The antibody Fv described here covers a face of small ribosomal subunit protein bS6 from Candidatus Shapirobacteria that is built mostly of β-strands. Nonpolar side chains lie in the middle of this surface, with charged residues and the two ends of the chain around them. All structures and binding outcomes below come from computational prediction, and none has been measured experimentally.

Target sequence: MKESNYKYEVIVALNPKTESKDKEKTIKLIEDKVTSMAFSINNRENLGNKELAYKIKGLEKGDFWVFTIGGDKPIKSAEFKLFLNRDLQVIRYLILKI

Starting design: VH: QVQLQQSGPELVRPGASVKMSCKASGYTFTNYVMHWVKQRPGQALEWIGMIDPEDGDTTLNQKFRGKATLNVDKSSNTAYMQLSSLTSEDSAVYYCARLQTRGAYWGQGTTLTVSS VL: DIQMTQSPASLSASVGETVTITCRASENVFLVLTWYQQKQGKSPQLLVYNIDRLAEGVPSRFSGSGSGTQFSLKINSLQPEDFGGYFCQHKGEDSLTFGGGTKLEVK

Co-folded model of the target and the binder:
């Protein structure tokens, strides 16, 4: 796969109580959003459940995922954050330029 | 193998400027940002900033605005940092680094000594 | 920017002992908390990333833990090669901050 000029690590904590089918749907929605912004997904890793600093939406843990993505233009950060903020299964996220 | 080869030690007088380099090999230079970090003897590391070699976009730590200038030369796969108006506080080892969540690649460091 | 306060600054221990080094963040850390080893005069070497994941080639006697604002690096059964410097790092979207470091010395 061809490497891209703008790369990011997108870290997402999902609701750990979500059934596997619904987690798969959420992951696909995130991946589809990334693709719709003209980014490719170079890697996806599930880090498993980890403790949160404090309860978030009543949850003490999150199911952590890291996406490595690449594109030919800088990511539309505001658009992507708006999408992530609207997803009920997404507890928190971070977008890191690498 | 990813390698970051930094320029040699510098001895300069106060008030001067210095430019040091970091040559990257083993990966596509323009695909990853380059970080610069300062470490004074016996002290903690300090982040200076980062530059995207693709377009030159730079983010600097507020403490280093006006002190450090970051540049790249794509044709030589080399990142540069210039430090201006040198004082003894600038005497340190300076590192370039490529930092990812799962990995870190550091240059060997460039020692700068500012002495009258 | 998240400030990292590391303790202890200096630690003496014998081969075979277990030691723990702590970093405290000024704000909650989401995930990207990293531990490095740094021998005197050398560049940092990655030990632990994302709080508790060992870097490739790092012995299992090293472990990271923590959440929120409190993080620890534990070294079980110290070996002679483990003496040196250690520090934590936090990576944010537009910043990188480091703990003050811990000098681990042979007793």
């Amino acid at each position: 796969m061809k490497e891209s000029n703008y790369k990011y690590e997108v870290i997402v904590a999902l609701n750990p109580k979500t059934e596997s089918k619904d987690k798969e749907k959420t992951i696909k929605l995130i991946e589809d959003k990334v693709t719709s912004m003209a980014f490719s997904i170079n890697n996806r890793e599930n880090l498993g459940n980890k403790e949160l600093a404090y309860k978030i939406k009543g949850l003490e843990k999150g199911d952590f995922w890291v996406f490595t993505i690449g594109g030919d233009k800088p990511i539309k950060s505001a658009e992507f954050k708006l999408f992530l903020n609207r997803d009920l299964q997404v507890i928190r996220y971070l977008i890191l330029k690498i | 193998q990813v390698q970051l080869q930094q320029s040699g030690p510098e001895l300069v007088r106060p008030g001067a400027s210095v430019k040091m380099s970091c040559k990257a090999s083993g990966y596509t230079f323009t695909n990853y940002v380059m970080h610069w970090v300062k470490q004074r003897p016996g002290q903690a590391l300090e982040w200076i900033g980062m530059i995207d070699p693709e377009d030159g976009d730079t983010t600097l730590n507020q403490k280093f605005r006006g002190k450090a200038t970051l540049n790249v030369d794509k044709s030589s796969n080399t990142a540069y940092m210039q430090l201006s108006s040198l004082t003894s506080e600038d005497s340190a080892v300076y590192y370039c680094a490529r930092l990812q969540t799962r990995g870190a690649y550091w240059g060997q460091g460039t020692t700068l000594t500012v002495s009258s | 920017d998240i400030q990292m306060t590391q303790s202890p600054a200096s630690l003496s221990a014998s081969v075979g002992e277990t030691v723990t080094i702590t970093c405290r963040a000024s704000e909650n850390v989401f995930l990207v908390l990293t531990w490095y080893q740094q021998k005197q005069g050398k560049s940092p070497q990655l030990l632990v990333y994302n709080i508790d994941r060992l870097a490739e080639g790092v012995p299992s006697r090293f472990s990271g833990s923590g959440s929120g604002t409190q993080f620890s690096l534990k070294i079980n059964s110290l070996q002679p090669e483990d003496f040196g410097g250690y520090f934590c790092q936090h990576k944010g979207e537009d910043s990188l901050t480091f703990g003050g470091g811990t000098k681990l010395e042979v007793k």

Residues are numbered sequentially along each chain, not by an antibody numbering scheme. Each step mutates the best design so far and is compared with it.

## Step 1: heavy-chain D55W and light-chain V32I

Heavy-chain D55W together with light-chain V32I is predicted to diminish binding sharply, and the starting design is retained. Before the change, heavy-chain D55 in CDR-H2 hydrogen-bonds to target Y6 and rests against it, while light-chain V32 in CDR-L1 touches target L96. The mutant cannot be placed reliably on the target, so its contacts are unknown. Both replacements add bulk and tryptophan removes a carboxylate, but neither mutation can be singled out.

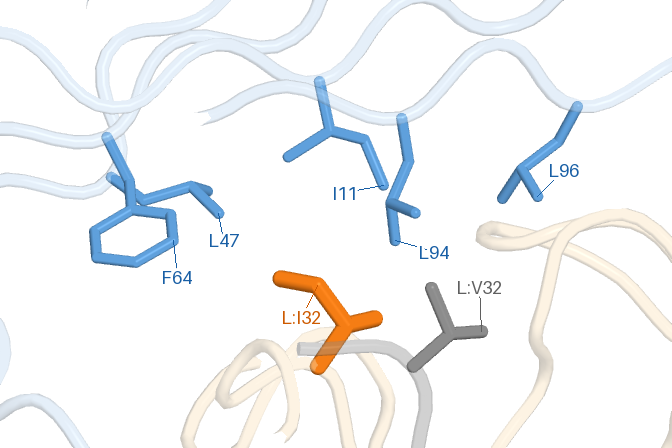
Light-chain V32I near target I11, L47, F64, L94 and L96, with the old side chain in gray, the new one in orange and target residues in blue. Only one of the repeated predictions is pictured each time, with dashes for its possible hydrogen bonds; a bond that most other predictions lack is treated as absent in the text.

## Step 2: heavy-chain L99Y and light-chain L31F

With heavy-chain L99Y and light-chain L31F, predicted affinity falls, and the pair is dropped. Heavy-chain position 99 in CDR-H3 only grazes target I98, whether it holds leucine or tyrosine. Light-chain F31 in CDR-L1 lies against target I11, L47, K50 and F64, just as the leucine does. An aromatic ring may fit less comfortably at either position, although the unchanged contacts do not explain the loss.

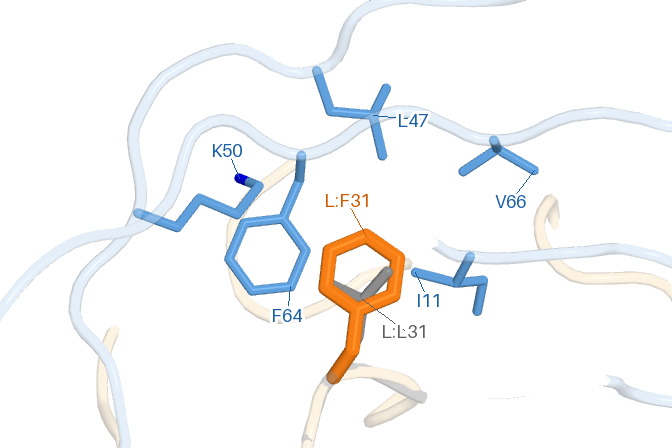
Light-chain L31F among target I11, L47, K50, F64 and V66.

## Step 3: heavy-chain Q100E/T101S

The CDR-H3 double mutant, heavy-chain Q100E/T101S, is predicted to bind better and becomes the best design so far. Heavy-chain E100 keeps the glutamine's contact with target I98 but brings a negative charge close to target E9, which would ordinarily be unfavorable. Heavy-chain S101 preserves the threonine's backbone and side-chain hydrogen bonds to target E9. Shedding a methyl group might ease that geometry, but the contacts offer no clear reason for the gain.

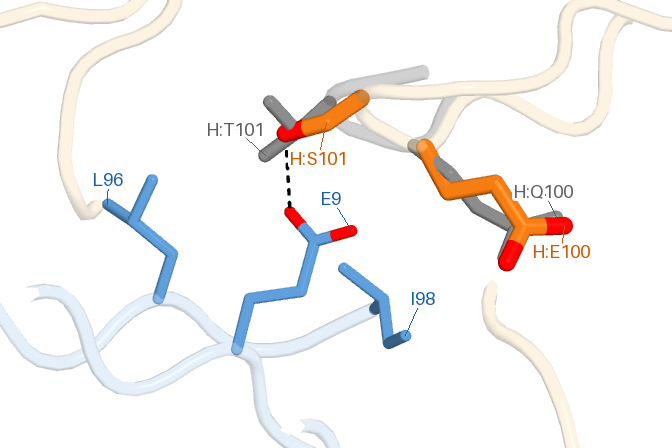
Heavy-chain Q100E/T101S beside target E9, L96 and I98.

## Step 4: heavy-chain N31S

Heavy-chain N31S is predicted to boost binding and is carried forward. The asparagine, in CDR-H1, hydrogen-bonds to target E3 and touches target S4. Serine instead rests against E3 and hydrogen-bonds to the backbone of S4.

Its neighbors also gain contacts: heavy-chain T28 meets target E3, heavy-chain Y32 hydrogen-bonds to target K7, and heavy-chain V33 forms a backbone-to-backbone hydrogen bond with target I98. The shorter side chain probably lets the whole loop settle closer to the target's termini.

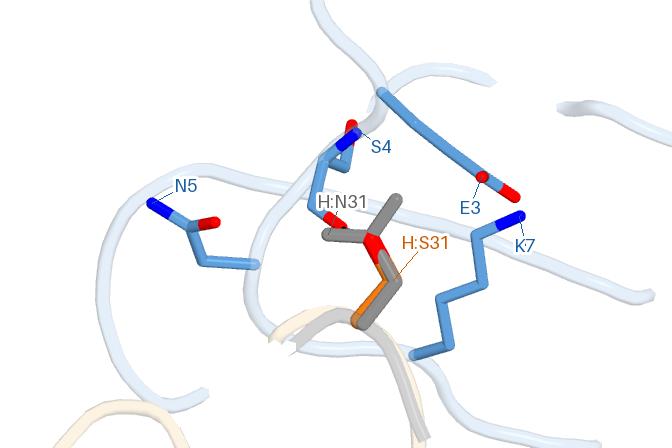
Heavy-chain N31S next to target E3, S4, N5 and K7.

## Step 5: heavy-chain D52L and light-chain N28D

Combining heavy-chain D52L with light-chain N28D leaves predicted affinity about the same, and neither is kept. In CDR-H2, heavy-chain L52 gives up the aspartate's salt bridge with target K97 and leans on target Y6. Heavy-chain V33 also loses K97, while heavy-chain S31 gains a hydrogen bond to target N5. In CDR-L1, light-chain D28 stays against target A53 and adds a salt bridge with target R92. The gains and losses may cancel, or each may matter little.

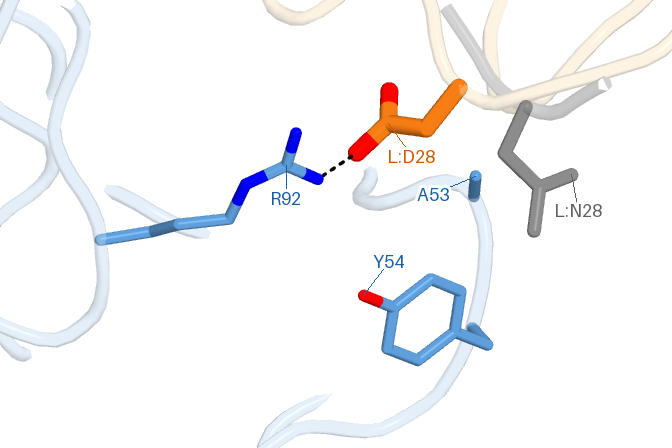
Light-chain N28D near target A53, Y54 and R92.

## Step 6: heavy-chain S31L

The modelled interface deteriorates greatly with heavy-chain S31L, so serine stays. Leucine reaches target E3, S4, N5 and K7, but its side chain cannot make the serine's hydrogen bond to the S4 backbone. Heavy-chain T28 and Y32 lose their respective contact and hydrogen bond with target E3, and the backbone bond between heavy-chain V33 and target I98 disappears.

A bulky nonpolar group seems to displace CDR-H1 from this polar stretch. Touching more of the target evidently does not compensate for disturbing the rest of the loop.

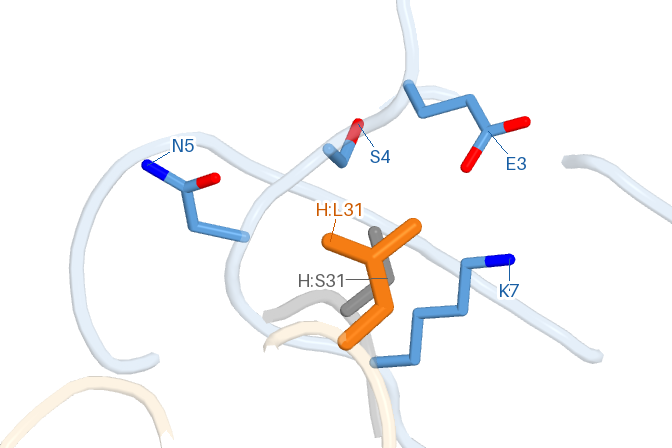
Heavy-chain S31L beside target E3, S4, N5 and K7.

## Step 7: heavy-chain L99Q

Heavy-chain L99Q makes no appreciable difference to predicted binding and is not adopted. Glutamine, like leucine, makes only glancing contact with target I98. The position appears to contribute little directly, which would explain why a polar side chain can stand in for a nonpolar one of similar size.

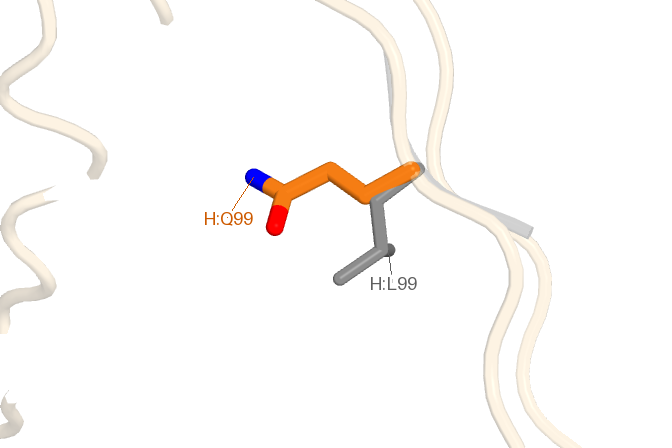
Heavy-chain L99Q, with no target residue near enough to be drawn.

## Step 8: heavy-chain E54F and light-chain L31I

Predicted affinity rises with heavy-chain E54F and light-chain L31I, and both enter the best design so far. In CDR-H2, heavy-chain F54 loses the glutamate's hydrogen bond to target N5 but still lies against N5 and Y6, where a ring offers a broad face to the tyrosine. Light-chain I31 keeps the leucine's contacts with target I11, L47, K50 and F64, presenting a differently branched shape to this largely nonpolar patch.

Either mutation could account for the gain. It comes despite the loss of a salt bridge between light-chain E93 and target K81.

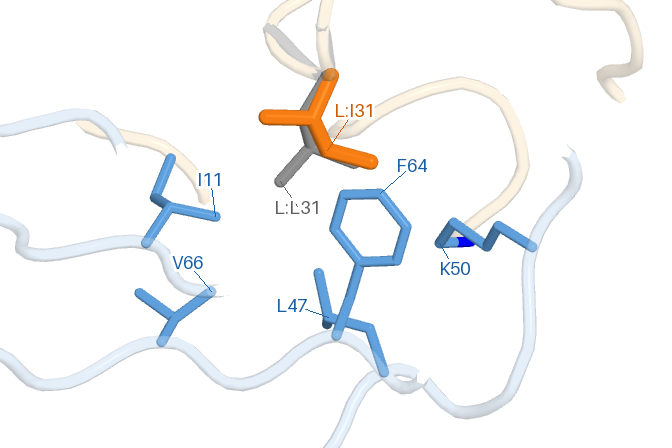
Light-chain L31I among target I11, L47, K50, F64 and V66.

## Step 9: heavy-chain F54Y/L99M

The heavy-chain F54Y/L99M mutant is predicted to bind about as well as the best design so far, which is retained. Heavy-chain Y54 keeps the ring against target N5 and Y6 and restores a hydrogen bond to N5. Heavy-chain M99 remains at the fringe of target I98, and heavy-chain E100 is no longer close to target E9. Neither the added hydrogen bond nor the separation of like charges yields a net benefit in this combination.

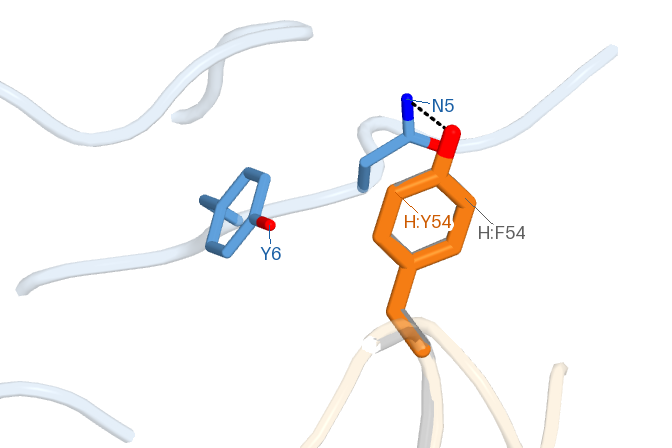
Heavy-chain F54Y beside target N5 and Y6.

## Step 10: heavy-chain D52N

Predicted binding is essentially unchanged by heavy-chain D52N, and the aspartate stays. The neutral amide loses the salt bridge with target K97 and only brushes target N5 and Y6. Heavy-chain V33 leaves K97, light-chain I31 leaves target L47, and heavy-chain E100 moves away from target E9.

Meanwhile, CDR-L3 gains contacts: light-chain D94 pairs with target K97, light-chain K91 hydrogen-bonds to the K97 backbone, and light-chain E93 pairs again with target K81. The heavy-chain salt bridge thus looks dispensable, perhaps because the lysine can find another partner.

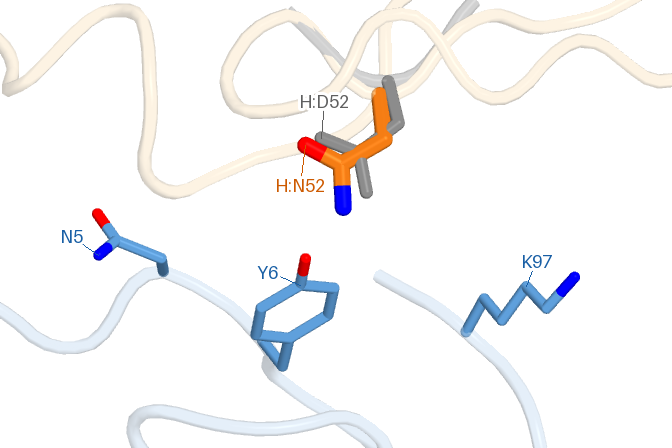
Heavy-chain D52N near target N5, Y6 and K97.

## Step 11: heavy-chain D55L and light-chain D52W

A design carrying heavy-chain D55L and light-chain D52W is predicted to bind much worse and is discarded. Heavy-chain L55 still touches target Y6 but loses the hydrogen bond. In CDR-L2, light-chain W52 lies against target L47 and K50, replacing the aspartate's salt bridge with K50. Light-chain I31 also loses K50, and the framework residue light-chain S67 loses its hydrogen bond and contact with target E51.

New contacts from light-chain N28 to target Y54 and from light-chain E93 to target L96 do not make up the difference. Trading polar interactions for nonpolar bulk is a plausible cause, though the share of each mutation is unknown.

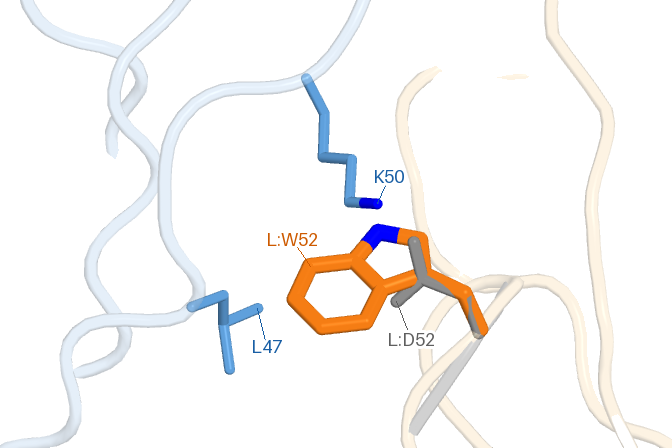
Light-chain D52W next to target L47 and K50.

## Step 12: heavy-chain S101R and light-chain R53N

Heavy-chain S101R paired with light-chain R53N is predicted to diminish binding, and neither is carried forward. Heavy-chain R101 exchanges the serine's hydrogen bonds to target E9 for salt bridges with E9 and E45, and reaches target V66. In CDR-L2, light-chain N53 hydrogen-bonds to target K50 but gives up the arginine's hold on the side chain and backbone of target L47.

Heavy-chain Y32 loses target I98 and light-chain I31 loses target L47, although light-chain E93 gains polar contacts with target K81 and I95. The new charge pairs may not repay the lost packing.

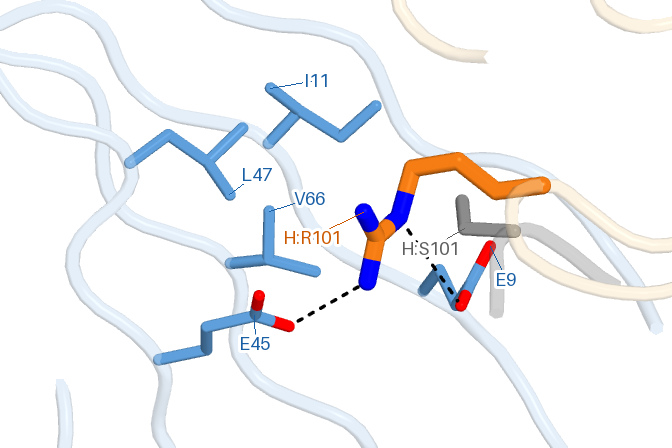
Heavy-chain S101R among target E9, I11, E45, L47 and V66.

## Step 13: light-chain V32T/K91R

The modelled interface improves with light-chain V32T/K91R, which becomes the best design so far. Light-chain T32 gives up the valine's packing against target L96 and only skims I11, L94 and L96. In CDR-L3, light-chain K91 has little contact with target L96, K97 and I98, whereas R91 lies against L96 and hydrogen-bonds to the K97 backbone. The salt bridge between light-chain E93 and target K81 also returns.

Arginine's longer reach and flat guanidinium group seem well suited to this strand, but the two mutations are not tested separately.

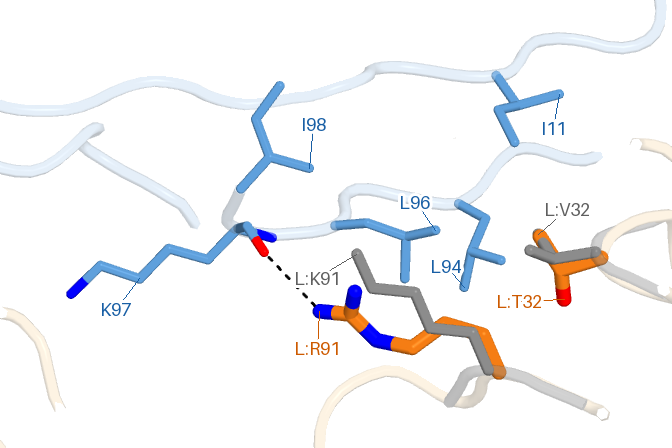
Light-chain V32T/K91R beside target I11, L94, L96, K97 and I98.

## Step 14: heavy-chain S101K and light-chain E93Y

Predicted affinity falls steeply with heavy-chain S101K and light-chain E93Y, and the pair is dropped. Heavy-chain K101 keeps the backbone hydrogen bond to target E9 but not the serine's side-chain bond. It extends to target V66, pairs with E45 and hydrogen-bonds to N43 and T68. Light-chain Y93 loses the glutamate's salt bridge with target K81 and its contact with L94, making only slight contact with I95 and L96.

Heavy-chain Y32 and E100 both come away from target I98. As in step 12, a long basic residue at heavy-chain position 101 accompanies lost packing on I98, suggesting that it shifts the heavy-chain loops, though the light-chain mutation may contribute as well.

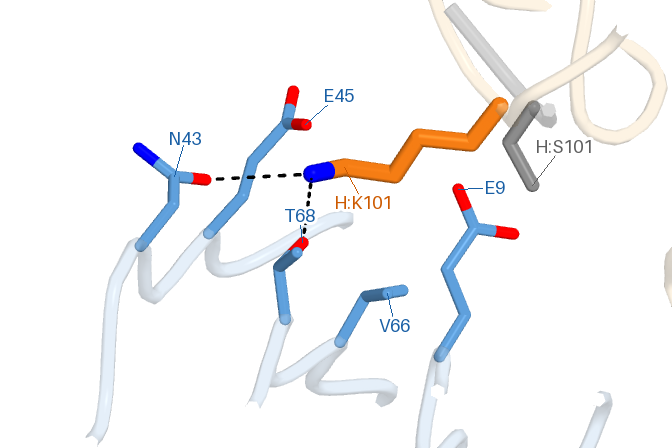
Heavy-chain S101K among target E9, N43, E45, V66 and T68.

## Step 15: heavy-chain E100M

Heavy-chain E100M neither raises nor lowers predicted affinity appreciably, so glutamate remains. Methionine keeps the contact with target I98 and removes the negative charge near target E9. Charge at this position therefore seems to matter little, at least while the side chain still reaches I98.

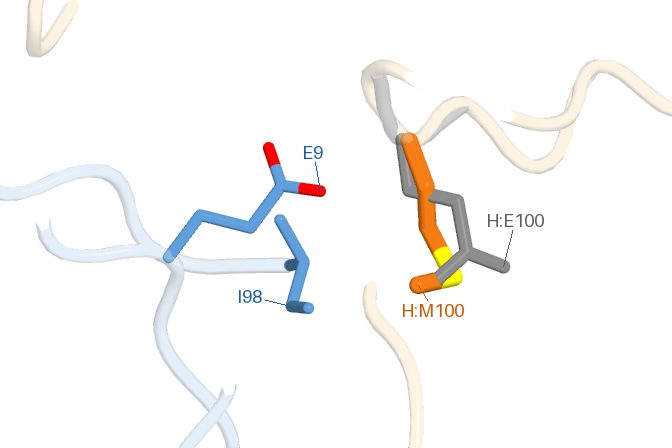
Heavy-chain E100M near target E9 and I98.

## The overall best design

The best design is the one from step 13, carrying heavy-chain N31S/E54F/Q100E/T101S and light-chain L31I/V32T/K91R. It is predicted to bind far better than the starting design, and its interface is modelled with confidence.

Final design: VH: QVQLQQSGPELVRPGASVKMSCKASGYTFTSYVMHWVKQRPGQALEWIGMIDPFDGDTTLNQKFRGKATLNVDKSSNTAYMQLSSLTSEDSAVYYCARLESRGAYWGQGTTLTVSS VL: DIQMTQSPASLSASVGETVTITCRASENVFITLTWYQQKQGKSPQLLVYNIDRLAEGVPSRFSGSGSGTQFSLKINSLQPEDFGGYFCQHRGEDSLTFGGGTKLEVK

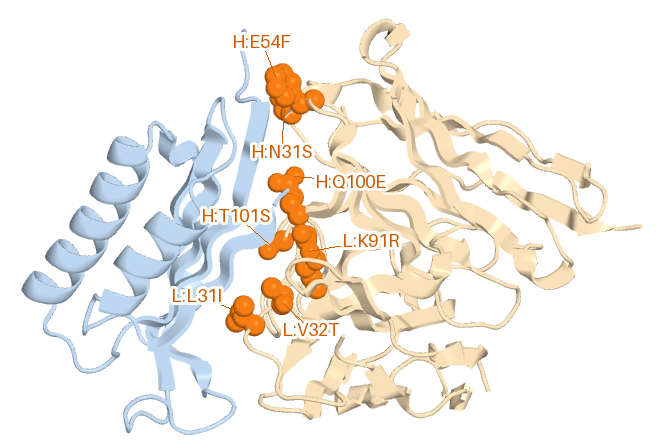
The whole final complex, with the target in pale blue, the binder in pale orange and the side chains that differ from the start as orange spheres.

## What the predictions favor

On the target's central nonpolar patch, the predictions favor the aromatic light-chain F30, which is never varied and spans target I11, A13, F64 and R92 to L94, beside an aliphatic light-chain residue 31. At the target's termini they favor a small polar heavy-chain residue 31, with serine preferred to asparagine and strongly preferred to leucine. This is the clearest single-position result.

The improved combinations also place an aromatic heavy-chain residue 54 against target Y6, a small hydroxyl-bearing heavy-chain residue 101 at target E9, and light-chain R91 along target L96 and K97. Heavy-chain positions 52, 99 and 100 tolerate some substitution with little predicted effect.

Bulky nonpolar replacements for heavy-chain D55 and light-chain D52, aromatic residues at light-chain positions 31 and 93 or heavy-chain position 99, and long basic residues at heavy-chain position 101 are best avoided, although each is seen only alongside another mutation. Overall, the predictions favor side chains that fit without disturbing neighboring contacts over those that simply reach more of the target or add salt bridges.